A histidine on a helix of the target, an archaeal GYD domain-containing protein, lies beside a strand available for backbone pairing. The starting design, a 75-residue minibinder, pairs its sixth strand with that strand, while its fourth and fifth strands face the helix. Every structure and binding outcome described here comes from computational prediction, not measurement.

Target sequence: MKTYLSVTFSSEGAPPSEVRDRLMQIGLKAVKGNYDFIYDWGKEPDLEMLLTLADKVHTALKGMDVLFSLETI

Starting binder sequence: PKRVRVFVGGREFTVVIRRERDGYSLYVEPVPPHLEVIARVLDSDLEEGRVYMLVVVKRGSRYNITYFRVNANDQ

The predicted pose of the binder on its target:
């Protein structure tokens, strides 16, 4: 299963390139299409694994005035 | 308690944010009987009243998670 990340930037927030760099540091990869980033689990993640990823995203982007959503398929 | 309307997975929910002694608690209403909906505090700043929260909607094997930043003390 894979988790797809969408990021909503703010005009008052950090540059998209800095956001990308921080997300790649925690294991996300940039993608083309309707989503901005992907995380490949290689297995079926449980809720706690998904919440841990969301916490890592929050921690990485805290103070950058960005919002995000995750879809796991 | 503060009430915030949110959209997750194309559906609208109300999250009730209550100040507790050492943090915040979240409550979702209405809770559809056959839909799994969870609201969780990721992080907070008690002095600023800032709450970082997730709303998780599970539909079968699919998860939709949306992140929100709200000010619970701001009027």
């Amino acid at each position: 299963m894979k988790t797809y990340l969408s990021v909503t930037f703010s005009s008052e927030g950090a540059p998209p390139s800095e956001v990308r760099d921080r997300l790649m540091q925690i294991g996300l990869k940039a993608v083309k299409g309707n989503y901005d980033f992907i995380y490949d689990w290689g297995k079926e993640p449980d809720l706690e694994m998904l919440l841990t990823l969301a916490d890592k995203v929050h921690t990485a982007l805290k103070g950058m005035d960005v919002l995000f959503s995750l879809e796991t398929i | 308690p503060k009430r915030v309307r949110v959209f997750v997975g194309g559906r609208e929910f109300t999250v009730v944010i209550r100040r507790e002694r050492d943090g915040y608690s979240l409550y979702v209403e209405p809770v559809p009987p056959h839909l799994e909906v969870i609201a969780r505090v990721l992080d907070s700043d008690l002095e600023e009243g800032r709450v970082y929260m997730l709303v998780v909607v599970k539909r079968g094997s699919r998860y939709n998670i949306t992140y929100f930043r709200v000010n619970a003390n701001d009027q």

Each step modifies the reference, meaning the best design so far, and substitutions carry forward only where stated. Residues belong to the binder unless labelled as the target's.

Step 1, Arg40 to Asn and Tyr52 to Thr: predicted binding deteriorates sharply versus the reference. Arg40, on strand 4, forms a salt bridge with target Glu48, and Tyr52, on strand 5, rests against target His58 and Lys62. The variant cannot be placed reliably. The shorter side chains plausibly fall short of these partners, but their effects are not separable.

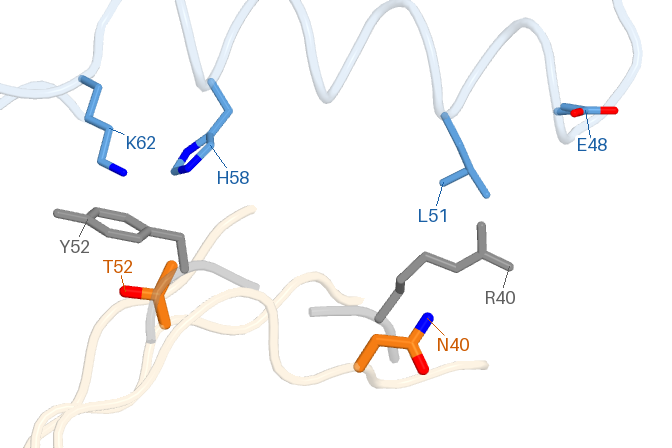
Tyr52 to Thr and Arg40 to Asn, old side chains gray and new orange, with target Glu48, Leu51, His58 and Lys62 in blue. Dashes in these pictures mark polar contacts in a single prediction; the discussion ignores those that don't recur across predictions.

With Arg62 to Gln in step 2, the binder's predicted hold on the target loosens. Arg62, on strand 6, lies against target Glu71 and pairs with its charge. Neutral glutamine cannot form that salt bridge, a likely cause of the decline, although the variant's position is uncertain.

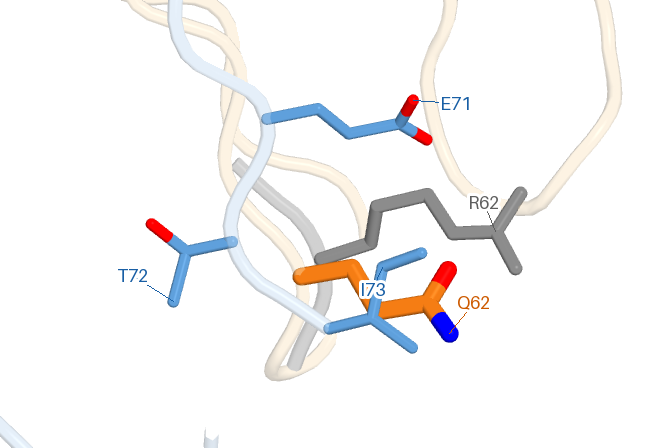
Arg62 to Gln, with target Glu71, Thr72 and Ile73.

In step 3, the variant carrying Asn64 to Ser and Arg69 to Tyr is predicted to bind more tightly than the reference. On strand 6, Asn64 only grazes the target, whereas serine hydrogen-bonds to target Glu71. Tyr69 exchanges a salt bridge to target Asp65 for a hydrogen bond and adds packing against target Leu67. Either may supply the gain, and both carry forward.

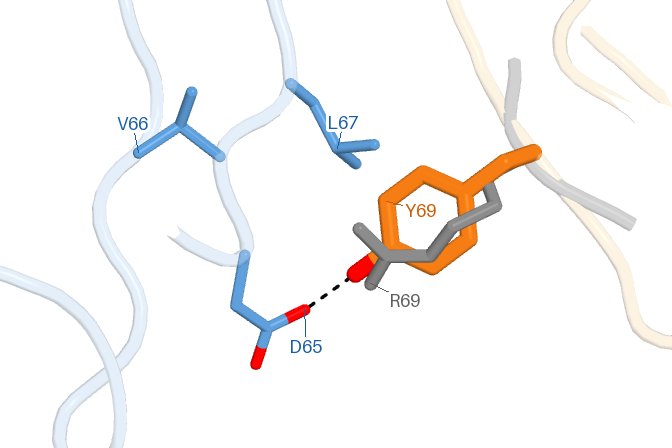
Arg69 to Tyr, with target Asp65, Val66 and Leu67.

For step 4, Leu54 to Val, computed binding is up. This strand 5 position gives up close contact with target Ala54, while Val56 gains contact with target Leu47. The smaller, strand-favoring valine may let the sheet settle better against the helix. The substitution is retained.

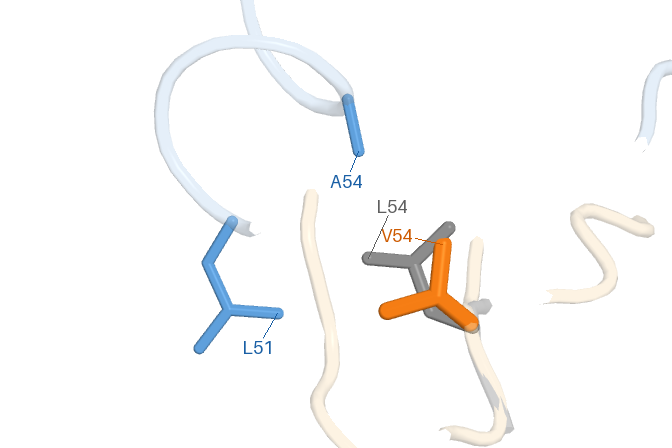
Leu54 to Val, with target Leu51 and Ala54.

Step 5, Arg62 to Lys and Ile65 to Arg: modelled binding falls far below the reference. Arg62 engages target Glu71 and Ile73, and Ile65 meets target Leu70 through both backbone pairing and packing. No dependable arrangement emerges for the variant. A charge at the nonpolar contact is probably costly, though the lysine may also contribute.

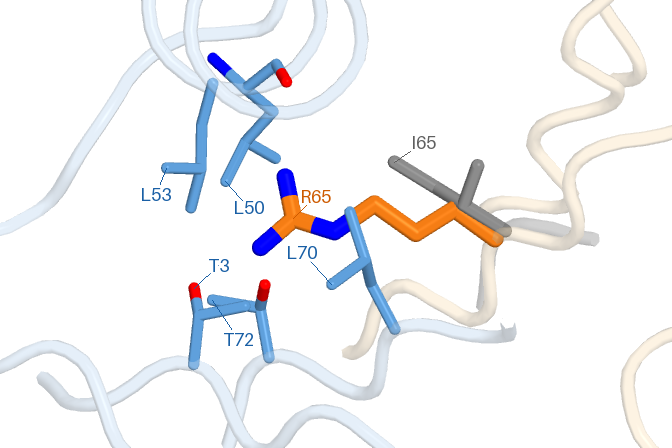
Ile65 to Arg, overlaid on the earlier design's pose, with target Thr3, Leu50, Leu53, Leu70 and Thr72.

With Ile38 to Val and Arg40 to Ala in step 6, the predicted hold loosens greatly. Both shorten strand 4 side chains. Position 38 nearly loses target Leu47, position 40 loses its marginal contact with target Leu51, and Arg62 stops packing against target Ile73. Trimming both may leave too little surface against the helix.

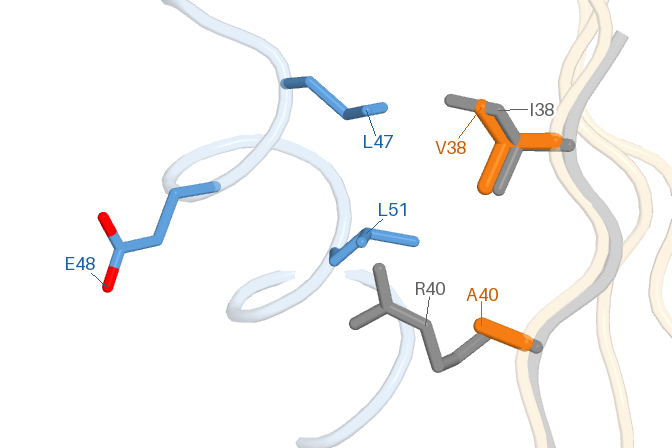
Ile38 to Val and Arg40 to Ala, with target Leu47, Glu48 and Leu51.

In step 7, the variant with Ser61 to Asp and Tyr67 to Lys is expected to bind far less tightly than the reference. Ser61, in a loop, only brushes the target. Tyr67, on strand 6, hydrogen-bonds to target His58, packs against target His58, Leu67 and Phe68, and pairs with the backbone of the last. Losing its ring seems the likelier cause, but the variant has no trustworthy placement.

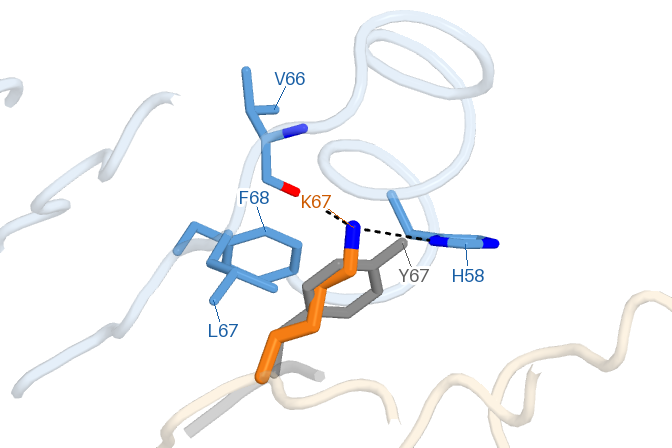
Tyr67 to Lys, with target His58, Val66, Leu67 and Phe68.

For step 8, Tyr69 to Lys, predicted binding is essentially flat. Lysine replaces the hydrogen bond to target Asp65 with a salt bridge and still lies against target Leu67, while Arg40 gains packing with target Leu51. Its charged tip and nonpolar stem appear to serve about as well as tyrosine, which stays in the reference.

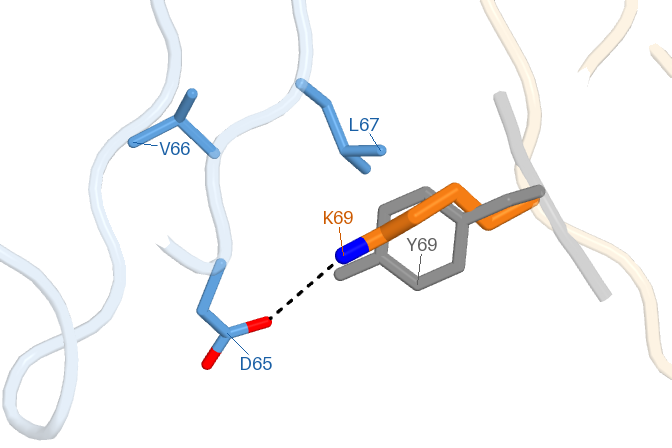
Tyr69 to Lys, with target Asp65, Val66 and Leu67.

Step 9, Ile38 to Val and Tyr63 to Thr: predicted binding improves over the reference. Val38 again scarcely reaches target Leu47. Thr63, on strand 6, loses packing against target Thr72 but keeps the backbone bond to it and the contact with target Leu50. Threonine's preference for strands may help, though the contacts do not explain the gain. Both substitutions carry forward.

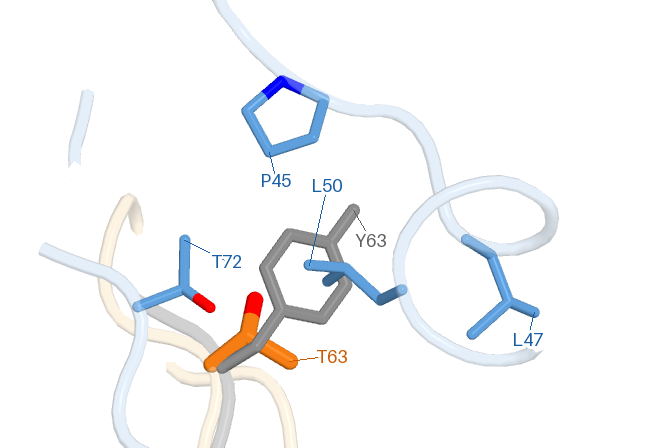
Tyr63 to Thr, with target Pro45, Leu47, Leu50 and Thr72.

With Arg62 to Lys and Thr66 to Lys in step 10, the modelled hold loosens. Despite its charge, Lys62 keeps neither the salt bridge to target Glu71 nor the packing against target Ile73. Position 66 remains peripheral, near target Phe68 and Ser69. Arginine's reach and broad charged group may therefore matter.

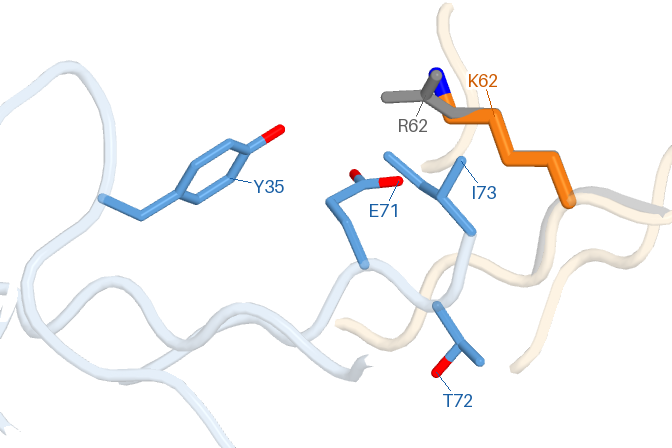
Arg62 to Lys, with target Tyr35, Glu71, Thr72 and Ile73.

In step 11, the variant with Val56 to Ala and Tyr67 to Pro is predicted to bind much less tightly than the reference. Ala56 draws back from target Leu47 as Val38 gains contact there. Proline, which has no amide hydrogen, loses the backbone bond to target Phe68, and both position 67 and Asp43 release target His58. These losses probably outweigh the new packing along the helix.

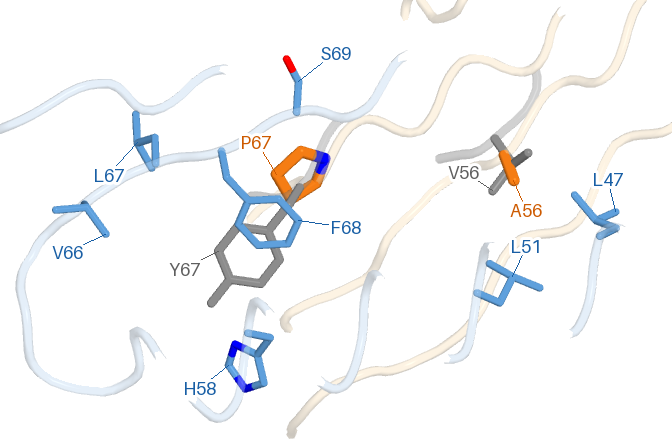
Tyr67 to Pro and Val56 to Ala, with target Leu47, Leu51, His58 and Val66 through Ser69.

For step 12, Arg62 to Tyr, Thr63 to Lys and Ile65 to Trp, computed binding is steeply down. The original residues supply the salt bridge to target Glu71 and backbone pairing with target Thr72 and Leu70. The variant cannot be positioned with confidence. Losing the bridge and crowding the paired strands are both possible causes.

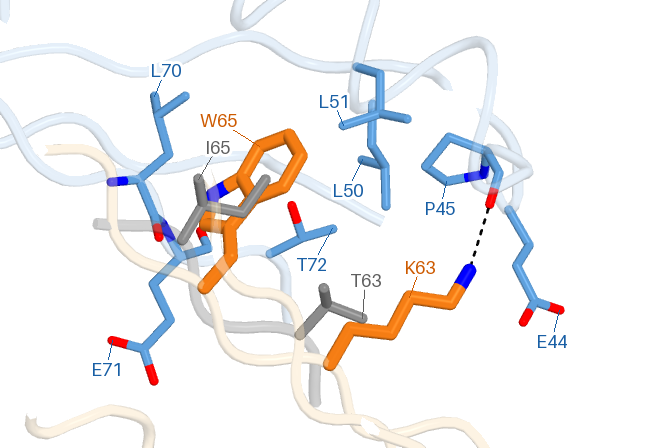
Ile65 to Trp and Thr63 to Lys, with target residues including Leu50, Leu51, Leu70 and Thr72.

Step 13, Arg62 to Ser and Thr66 to Ile: predicted binding deteriorates severely versus the reference. The short serine loses target Glu71 and Ile73, while Ile66, like threonine, merely skims target Phe68 and Ser69. This points toward the missing arginine without isolating it.

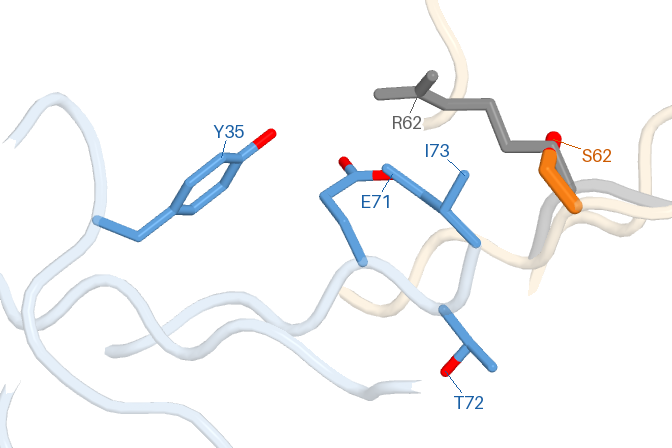
Arg62 to Ser, with target Tyr35, Glu71, Thr72 and Ile73.

With Asp43 to Glu and Tyr67 to Ser in step 14, the expected hold weakens greatly. Glu43, on strand 4, preserves the salt bridge to target Lys62, and Ser67 preserves backbone pairing with target Phe68, but neither hydrogen-bonds to target His58. New contacts, including a salt bridge from Arg40 to target Asp55, apparently fail to compensate.

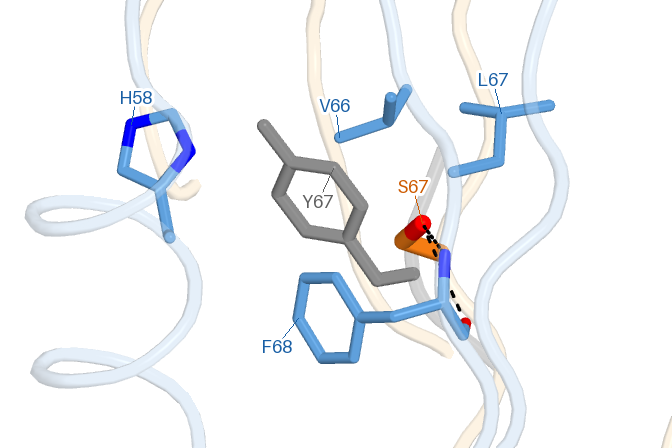
Tyr67 to Ser, with target His58, Val66, Leu67 and Phe68.

In step 15, the variant with Arg50 to Ile, Val56 to Ala and Tyr69 to Arg is predicted to bind more tightly than the reference. Position 50, on strand 5, has no stable target contact in either form. Ala56 retreats from target Leu47, and Arg69 loses the hydrogen bond to target Asp65. The benefit may be indirect, since Val38 now meets target Leu47, Arg40 bridges to target Glu48, and Leu42 contacts target Asp55. All three substitutions are retained.

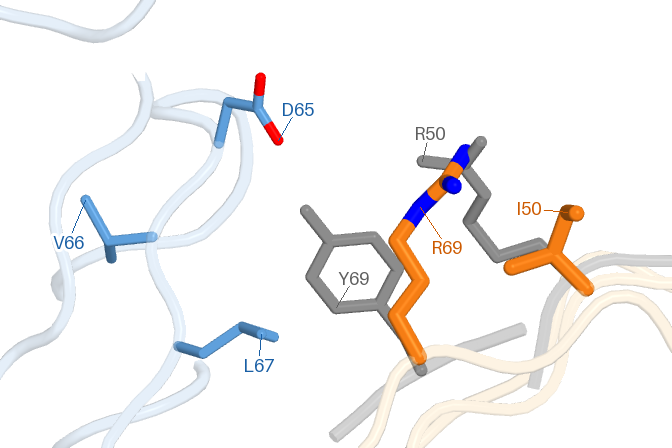
Tyr69 to Arg and Arg50 to Ile, with target Asp65, Val66 and Leu67.

For step 16, Leu42 to Tyr and Tyr67 to Leu, predicted binding is down. Tyr42, on strand 4, adds hydrogen bonding to target Asp55, and the new leucine maintains contact with the target strand. However, target His58 loses its contacts with position 67 and its packing against Asp43 and Tyr52, which may outweigh the additions.

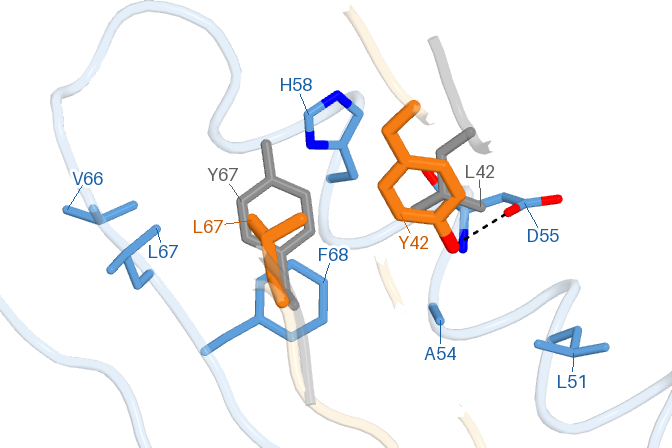
Tyr67 to Leu and Leu42 to Tyr, with target residues including Asp55, His58, Leu67 and Phe68.

Step 17, Tyr52 to Leu and Thr63 to Tyr: modelled binding deteriorates sharply versus the reference. One substitution removes a ring from target His58, and the other restores bulk beside target Leu50. The variant's placement is unresolved. Earlier references accommodate Tyr63, which suggests, without proving, a cost at position 52.

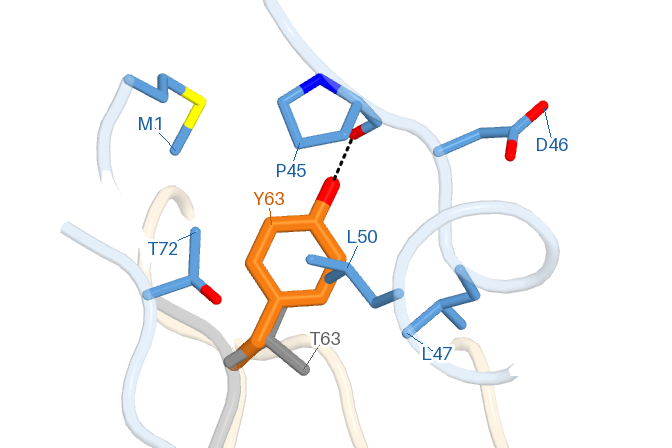
Thr63 to Tyr, with target residues including Pro45, Leu47, Leu50 and Thr72.

With Pro30 to Asp and Tyr67 to Pro in step 18, the predicted hold loosens. Loop position 30 has no lasting target contact before or after. Pro67 touches target Phe68 without backbone pairing, and neither it nor Asp43 hydrogen-bonds to target His58, consistent with the losses in step 11.

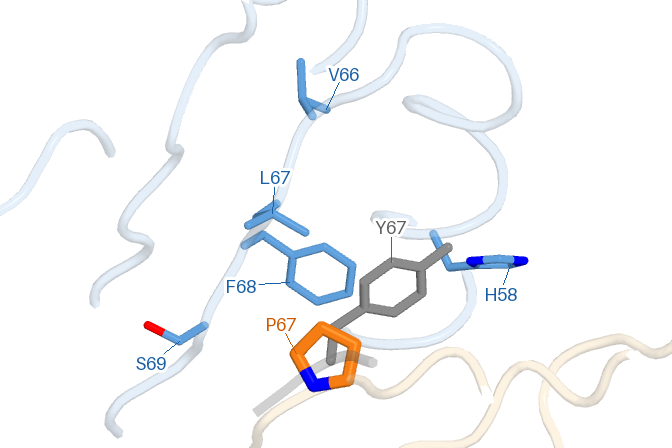
Tyr67 to Pro, with target His58 and Val66 through Ser69.

In step 19, the variant with Asp43 to Arg, Tyr52 to Asp and Arg62 to Lys is expected to bind less tightly than the reference. Arg43 forfeits the salt bridge to target Lys62, and the new lysine forfeits that to target Glu71. Asp52 gains a hydrogen bond to target His58, but positions 43 and 67 lose theirs. The cost may be shared.

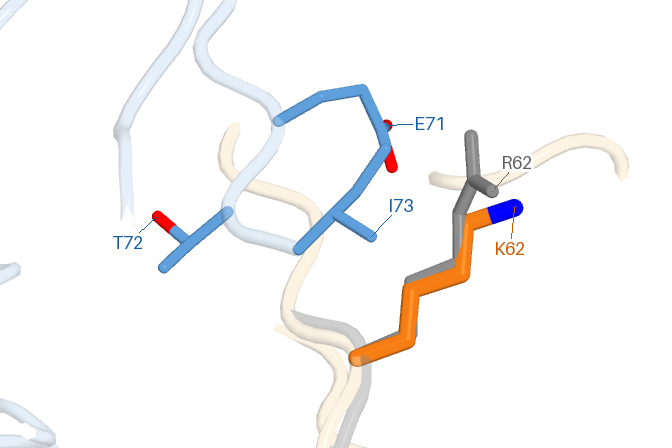
Arg62 to Lys, with target Glu71, Thr72 and Ile73.

The best design overall is that of step 15, with a confidently modelled interface and far better predicted binding than the start. Its net substitutions are Ile38 to Val, Arg50 to Ile, Leu54 to Val, Val56 to Ala, Tyr63 to Thr and Asn64 to Ser.

Final binder sequence: PKRVRVFVGGREFTVVIRRERDGYSLYVEPVPPHLEVVARVLDSDLEEGIVYMVVAVKRGSRTSITYFRVNANDQ

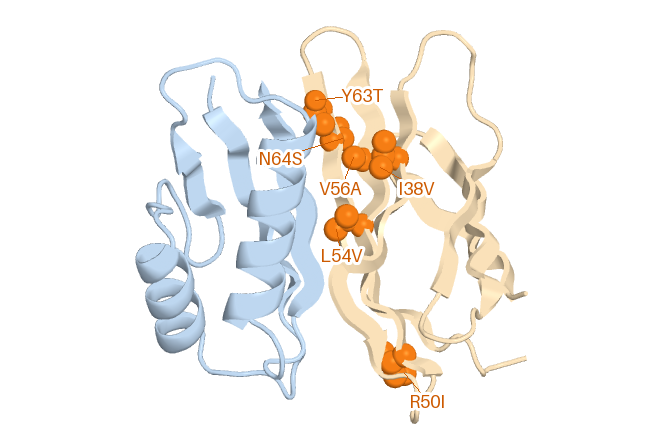
The final complex, with the target pale blue, the binder pale orange and side chains that differ from the start as orange spheres.

The predictions favor a binder that pairs its backbone at positions 63, 65 and 67 with target Thr72, Leu70 and Phe68. Along that strand, the preferred design has compact Thr63 and nonpolar Ile65 against target Leu50, with Arg62 and small, polar Ser64 engaging target Glu71. Around target His58 it keeps the aromatic Tyr52 and Tyr67, nonpolar Leu42, and Asp43, whose charge also complements target Lys62. Val38 and the long, basic Arg40 cover target Leu47, Glu48 and Leu51, while small side chains suffice at positions 54 and 56, and position 69 tolerates several residues.

The predictions disfavor replacing Arg62, even with lysine, removing either tyrosine beside target His58, putting proline in the paired strand, adding charge or bulk at position 65, and shortening Arg40. Apart from Arg62 to Gln, these cautions rest on combined substitutions, so the share of each position remains an inference.